# Substitutions in a nanobody designed against RspR

The target was the HTH-type transcriptional repressor RspR.

Target sequence: MITLELLGKEWGESVRDWTFRTILYNLVNLVLPPGSAVSENDVAAALGTSRTPVREAFIRLAQDGLLVVYPQKGTYVSLVDEHRVEEGRYLRLCLEMHTMELACEIRTPEDLVALETNLRLQRLAVDEKKPSRFFCLDEDFHRLVFAACGKERIWEAIRKMSSHFDRVRMLSLHATDWEKIIAQHHFLLEVISTRNHWKAREAVSEHLTKVNYDLGKLRREYPSYFRTTQGR

Starting nanobody, numbered sequentially along the chain: QVQLQESGGGLVQAGGSLRLSCKASGISIKDALMTWYRQAPGKERELVALILTEGFSGTVDSVKGRFTISRDNVQNTVYLEMNNLKPEDTAVYYCNAFIYGSDEEYWGQGTQVTVSS

Predicted starting complex, target first:
């Protein structure tokens, strides 16, 4: 019997969409860690739902590379593939650089209040030692920047393509000083607040640079989560 | 030495109003993000309202339209106007100051608000 964290359904959300979103949440938040065996039946039992929406979710997750089907061995959560991680990081870097520049120009006072409110909630999550809550607030901070630019659907597309990067981000929260991350978010907000176009690219680059995610350290600390370099 | 001192709490009937004050010393509130938090018994601390250094302000959805945050830079005081109070607003209310640049954070000792049904 596996134990999963259950998400509340959003207004109007189908069982199909809820099931996918909930399984993805458990993958990203490492409740279902890389390399673990998973079955449709065990997941359906844990979610309290039928097998059909779970099977559909497994097919999508396999297409996305988050689950791997081994013939006659079963389905496993994929190991961290550094190439896939870099793809997600690169996508976010490129899109967020341009969105930050636009936000400097068009943000409203209401956007600034929303971003600062989010940062205060991030601080509470750190104080209460709630890494999953902090991760969600981090995601929402970036969503709010895109929303300020009328580009929220672009953020939704980034989320679909960033899951491999997001697993590493979550893993690093267990190893990383959260003060550095909050300080980077404050810098992003300062850039937006002061309309500092020439700092926007630097702020995003520093926040999303590969050096902020010590993959070597993570590989040493969690060796069973990573693909071997020879097995690329 | 920085101090934040809340006042204005008390017992009030549902539907009533209170005005909380947070007087600061040792810092100038014009240079700080000023925030009101609250904590009900057995619950986690939650954000209620904030006001930016530029004067823009906001509240969380649960108190939108009922609570208003404001400040008086001359008196070095931040206010929380609370109207149409409900029993679920019962909590200790805390004032918080965050100083940009230094990242220093200061808390008041809190003031009790009790709303009877």
């Amino acid at each position: 019997m596996i134990t999963l964290e259950l998400l509340g359904k959003e207004w109007g959300e189908s069982v199909r969409d809820w099931t996918f979103r909930t399984i993805l949440y458990n993958l990203v938040n490492l409740v279902l860690p890389p390399g673990s065996a998973v079955s449709e039946n065990d997941v359906a039992a844990a979610l309290g739902t039928s097998r059909t929406p779970v099977r559909e979710a497994f097919i999508r997750l396999a297409q996305d590379g988050l689950l791997v089907v081994y013939p006659q061995k079963g389905t496993y959560v994929s190991l961290v593939d550094e190439h896939r991680v870099e793809e997600g990081r690169y996508l976010r870097l490129c899109l967020e650089m341009h969105t930050m520049e636009l936000a400097c120009e068009i943000r409203t006072p209401e956007d600034l209040v929303a971003l600062e409110t989010n940062l205060r909630l991030q601080r509470l999550a750190v104080d209460e030692k709630k890494p999953s809550r902090f991760f969600c607030l981090d995601e929402d901070f970036h969503r709010l920047v895109f929303a300020a630019c009328g580009k929220e659907r672009i953020w939704e597309a980034i989320r679909k393509m960033s899951s491999h990067f997001d697993r590493v981000r979550m893993l690093s929260l267990h190893a990383t000083d959260w003060e550095k991350i909050i300080a980077q978010h404050h810098f992003l907000l300062e850039v937006i607040s002061t309309r500092n176009h020439w700092k926007a690219r630097e702020a995003v680059s520093e926040h999303l640079t590969k050096v902020n995610y010590d993959l070597g350290k993570l590989r040493r600390e969690y060796p069973s989560y990573f693909r071997t370099t020879q097995g690329r | 030495q920085v101090q934040l001192q809340e006042s204005g709490g008390g017992l009030v009937q549902a539907g009533g109003s209170l005005r909380l004050s947070c007087k600061a010393s040792g810092i100038s509130i014009k240079d700080a993000l000023m925030t009101w938090y609250r904590q009900a018994p057995g619950k986690e601390r939650e954000l209620v309202a904030l006001i930016l250094t530029e004067g823009f302000s906001g509240t969380v959805d649960s108190v939108k339209g009922r609570f208003t945050i404001s400040r008086d830079n001359v008196q070095n005081t931040v206010y929380l106007e609370m109207n149409n109070l409900k029993p679920e607003d019962t909590a200790v209310y805390y004032c918080n100051a965050f100083i940009y640049g230094s990242d220093e954070e200061y808390w008041g000792q809190g003031t009790q608000v009790t709303v009877s049904s």

All structures and outcomes below are a model's predictions, plausible but never checked by experiment.

## Trial 1: D103L

With D103L in CDR3, predicted affinity fell sharply against the starting design, which remained the reference. Binder Asp103 had no consistent contact with the target, yet the leucine variant could not be placed reliably, so the contacts do not explain the result. Exchanging a charge for a hydrophobic group may have changed the loop's preferred shape.

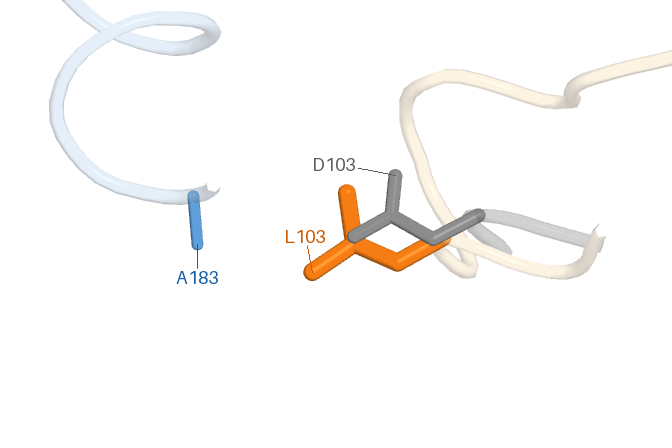
D103L is shown with target Ala183, with the old side chain in gray, the new one in orange and the target in blue. Here and below, any dashes link polar atoms that lie close in one sampled model; only those that persist from model to model count as bonds in the text.

## Trial 2: T35Q and L50T

T35Q in CDR1 together with L50T in CDR2 was strongly disfavored by the calculation. In the reference, binder Leu50 rested against target Glu116 and Thr117, while binder Thr35 only grazed target Arg120. The variant adopted a different pose, in which its Gln35 hydrogen-bonded to target Lys73 and the backbone of Gln72, and its Thr50 had no lasting partner. New hydrogen bonds elsewhere apparently did not make up for leaving the original arrangement.

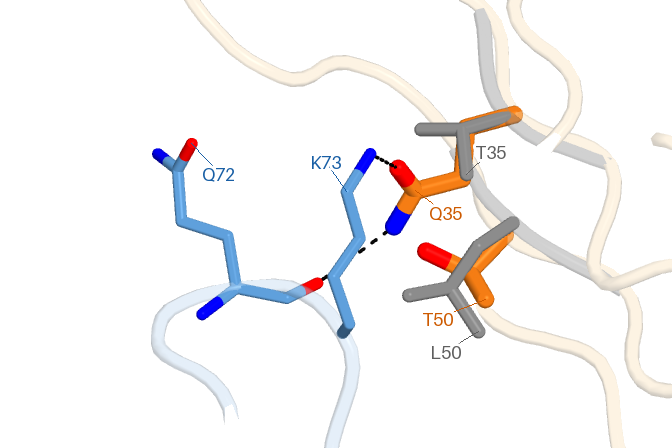
L50T and T35Q are shown with target Gln72 and Lys73, with the old binder laid onto the new pose.

## Trial 3: L33D and F56Y

Predicted binding was much weaker with L33D in CDR1 and F56Y in CDR2. Binder Leu33 had packed against target Glu116 and Arg120, and binder Phe56 against target Pro109. The variant had no dependable pose. Aspartate would replace nonpolar packing with a negative charge near Glu116, a plausible penalty, but the tyrosine may also have contributed.

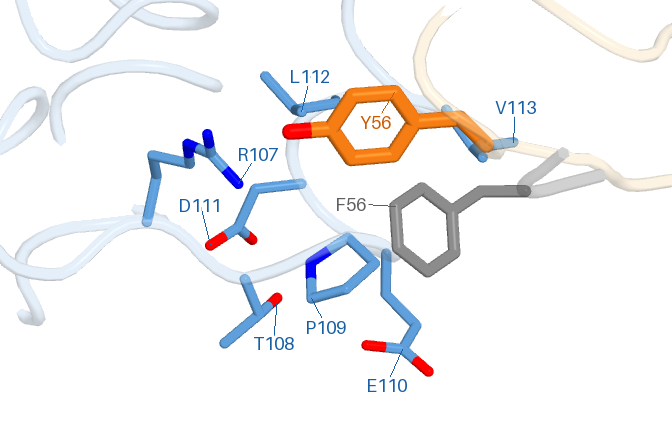
F56Y is shown beside target residues Arg107 through Val113, with the variant laid onto the earlier design's pose.

## Trial 4: L50M and E105Y

The modelled interface deteriorated badly when L50M in CDR2 was combined with E105Y in CDR3. Binder Leu50 had sat on target Glu116 and Thr117, and binder Glu105 had lightly touched target Arg120 and Arg123. Afterwards, no convincing complex emerged. Methionine is more flexible than leucine, and tyrosine removes a negative charge near two arginines, so either could have been costly.

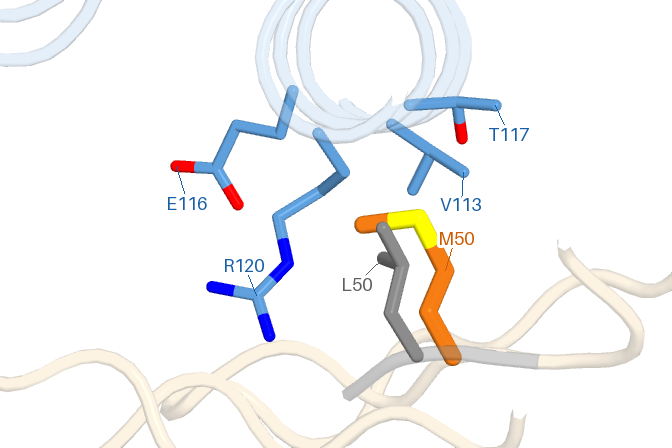
L50M is shown with target Val113, Glu116, Thr117 and Arg120.

## Trial 5: F98L and E105D

The CDR3 pair F98L and E105D was predicted to be very harmful. Binder Phe98 had lain against target Arg120 and His186, with binder Glu105 at the fringe of target Arg120 and Arg123. The variant's placement was too uncertain to read contacts from. An aromatic ring offers arginine and histidine a flat face that leucine lacks, which might explain the loss, although F98L was never tried alone.

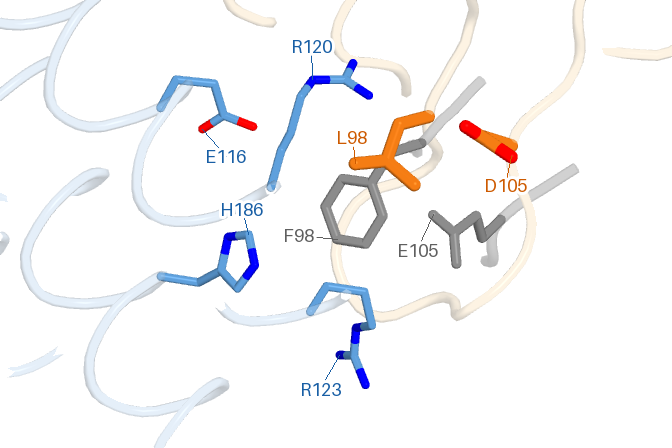
F98L and E105D are shown with target Glu116, Arg120, Arg123 and His186.

## Trial 6: L33P and F56L

L33P in CDR1 plus F56L in CDR2 lowered predicted affinity steeply. The reference packed its Leu33 against target Glu116 and Arg120, and its Phe56 against target Pro109, whereas the variant found no clear binding mode. Proline restricts the backbone and removes an amide hydrogen, so it may have distorted CDR1, but its effect cannot be separated from that of F56L.

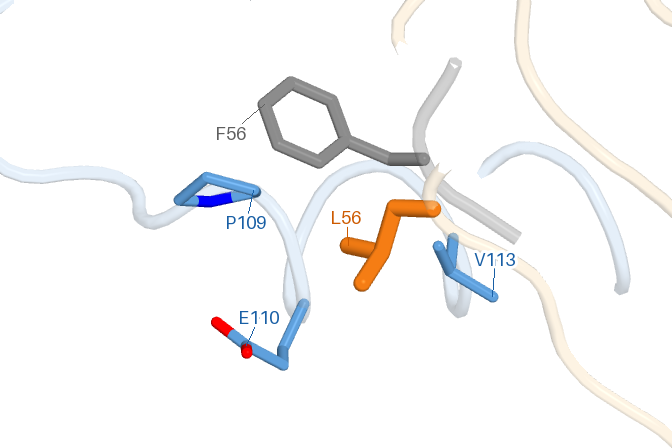
F56L is shown with target Pro109, Glu110 and Val113.

## Trial 7: G58W and E105Q

The calculation heavily disfavored G58W in CDR2 with E105Q in CDR3. Both binder residues had made only glancing contacts, Gly58 with target Val113 and Glu105 with target Arg120 and Arg123. No trustworthy pose remained. There may have been no room for tryptophan where glycine had been, and glutamine gave up a charge that suited the neighboring arginines.

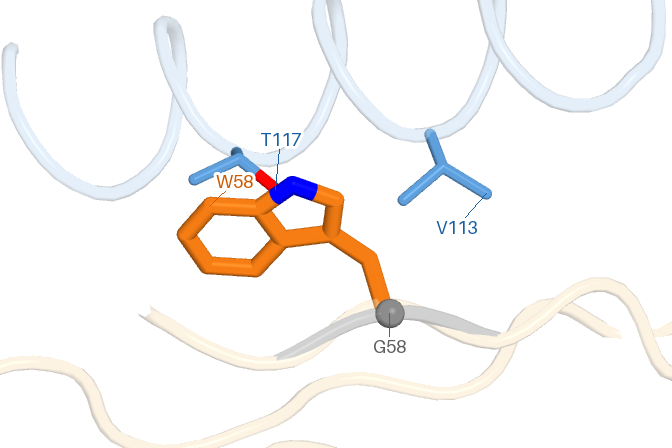
G58W is shown near target Val113 and Thr117, with the variant laid onto the earlier design's pose.

## Trial 8: F56S

With F56S alone in CDR2, predicted affinity rose, and this variant became the reference. Binder Phe56 had packed against target Pro109, whereas Ser56 merely brushed Pro109 and Val113. Elsewhere, the binder's framework Leu47 gained packing against target Leu121, and its Glu54 lost a hydrogen bond to target Ser193.

Removing the bulky ring may have let the nanobody settle better along the target helix. A residue can make a visible contact without benefiting the interface as a whole.

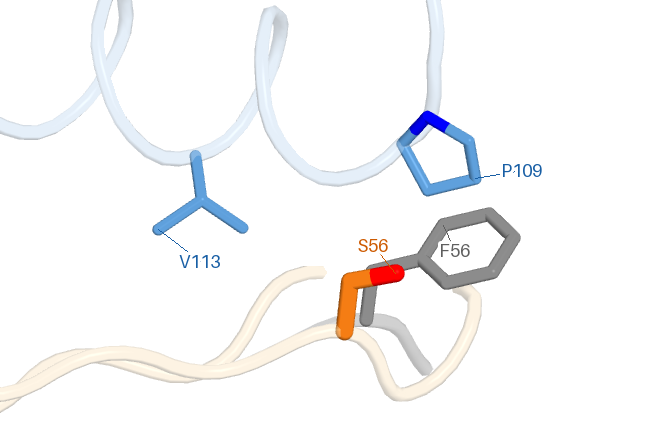
F56S is shown with target Pro109 and Val113.

## Trial 9: L50A and Y100H

Adding L50A in CDR2 and Y100H in CDR3 to the new reference made predicted binding far weaker. Binder Tyr100 had both hydrogen-bonded to and leaned on target Glu116, while binder Leu50 covered target Glu116 and Thr117. The variant could not be positioned with confidence. Both replacements are shorter, so the pair probably withdrew support from the same patch.

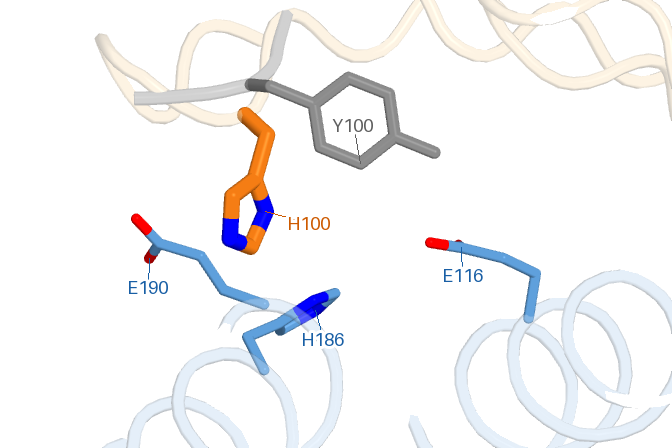
Y100H is shown near target Glu116, His186 and Glu190, with the variant laid onto the earlier design's pose.

## Trial 10: Y100R and E105D

With Y100R and E105D in CDR3, the modelled interface improved, and both joined F56S in the reference. Where binder Tyr100 had offered target Glu116 packing and a hydrogen bond, Arg100 formed a salt bridge with it and also hydrogen-bonded to target His186. Binder Glu105 already formed a salt bridge with target Arg120 in the F56S design, and Asp105 preserved it.

A long, positive side chain reaching an acidic partner is an appealing explanation, but neither substitution was tested alone. E105D had also appeared in trial 5, a reminder that a disfavored pair need not rule out both its members.

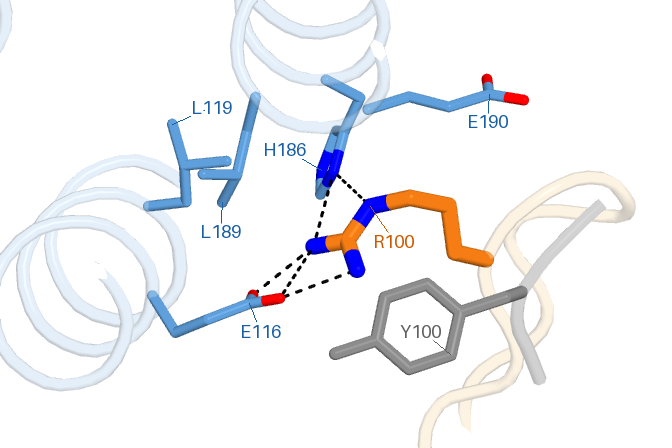
Y100R is shown with target Glu116, Leu119, His186, Leu189 and Glu190.

## Trial 11: T35W and E54W

T35W in CDR1 and E54W in CDR2 were together predicted to be severely harmful. Binder Thr35 had scarcely reached target Arg120, and binder Glu54 had only skimmed target Pro109. With two tryptophans, the model gave no reliable complex. Crowding is a possible cause, since a light contact does not imply a cavity large enough for an indole ring.

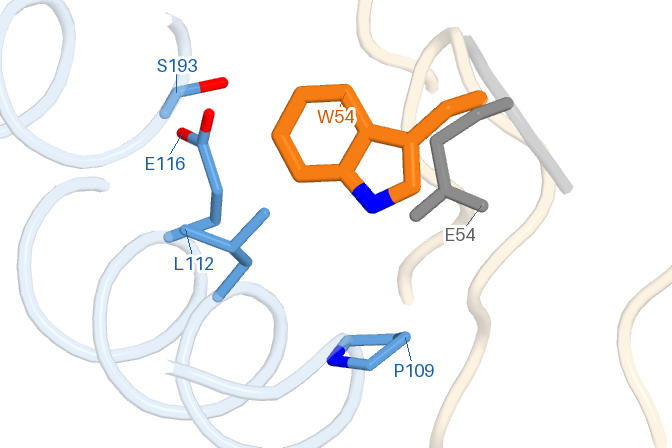
E54W is shown near target Pro109, Leu112, Glu116 and Ser193, with the variant laid onto the earlier design's pose.

## Trial 12: L52A

L52A in CDR2 made predicted affinity fall, though less drastically than in the preceding trial. Binder Leu52 had nestled against target Leu112, Val113 and Glu116, while Ala52 kept no stable contact. This single substitution suggests that the largely hydrophobic patch rewarded a nonpolar side chain long enough to reach it.

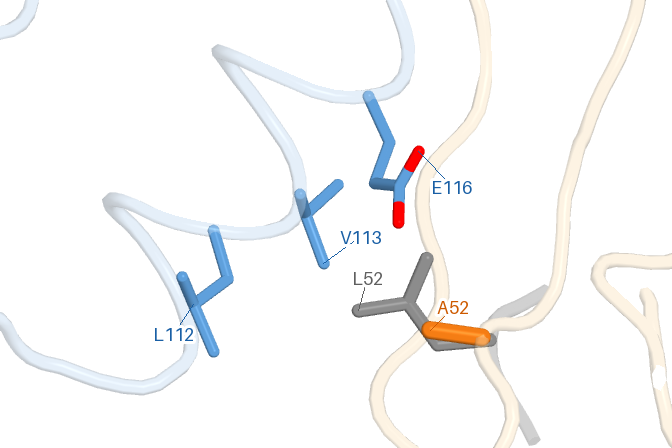
L52A is shown with target Leu112, Val113 and Glu116.

## Trial 13: L33I and L50F

With L33I in CDR1 and L50F in CDR2, the modelled interface deteriorated greatly. Binder Leu33 had pressed against target Arg120, and binder Leu50 against target Glu116 and Thr117. The variant lacked a well-defined pose. Both replacements are hydrophobic, so shape probably mattered at one or both positions: isoleucine branches closer to the backbone, and phenylalanine is larger and flatter.

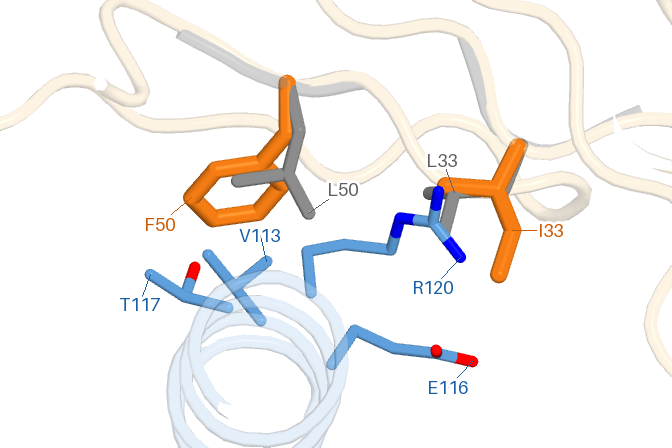
L50F and L33I are shown near target Val113, Glu116, Thr117 and Arg120, with the variant laid onto the earlier design's pose.

## Trial 14: S56A

S56A in CDR2 was predicted to be harmless but brought no clear gain, so the reference kept serine. Binder Ala56 packed against target Pro109, where Ser56 had made only faint contact with Pro109 and Val113. The similar outcomes suggest that small size mattered more here than the hydroxyl group.

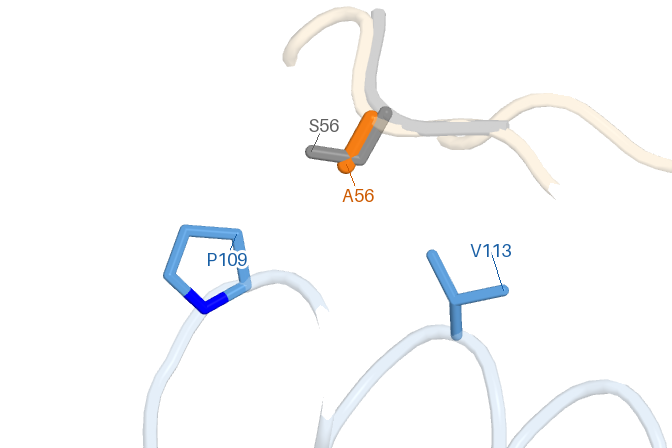
S56A is shown with target Pro109 and Val113.

## The final design: F56S, Y100R and E105D

The best design came from trial 10. Its modelled interface was confident, and its predicted binding was much stronger than that of the starting nanobody.

Final sequence: QVQLQESGGGLVQAGGSLRLSCKASGISIKDALMTWYRQAPGKERELVALILTEGSSGTVDSVKGRFTISRDNVQNTVYLEMNNLKPEDTAVYYCNAFIRGSDEDYWGQGTQVTVSS

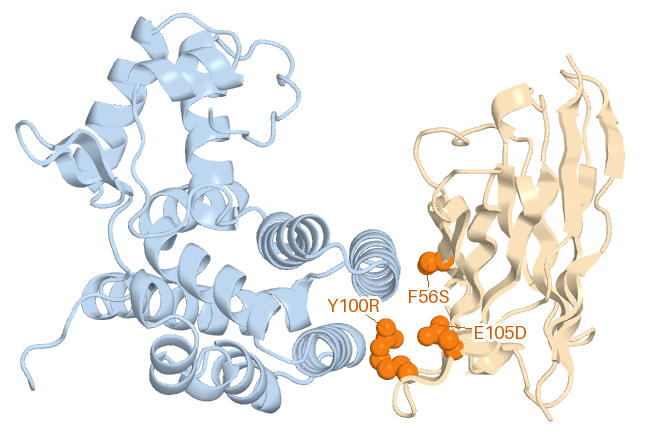
The whole final complex is shown with the target in pale blue, the binder in pale orange, and the F56S, Y100R and E105D side chains as orange spheres.

## What RspR wants from a binder

The predictions favored complementary charges around the target's helical residues Glu116 and Arg120: arginine at binder position 100 for the former, and an acidic residue at 105 for the latter. Target Arg120 was a hub, also hydrogen-bonding to binder Tyr37 and Asn96 and packing against binder Leu33 and the aromatic Phe98. Binder Phe98 and Arg100 both engaged target His186, while the binder's framework Glu44 paired with target Lys130 and Arg133 despite lying near Glu128.

They also favored nonpolar cover along the target helix. Binder leucines 47, 50 and 52 spanned target Leu112 to Leu121, and binder Tyr37 met target Leu124. Of these binder residues, only Leu52 was tested in isolation. At binder position 56, a small serine or alanine was preferred to phenylalanine.

The calculations argued against trimming binder Leu52 to alanine or replacing binder Asp103 with leucine. Changing the binder's Leu33, Thr35, Leu50 or Phe98, removing the charge at 105, or placing tryptophan at 54 or 58 also looked risky, although those warnings rest on paired substitutions.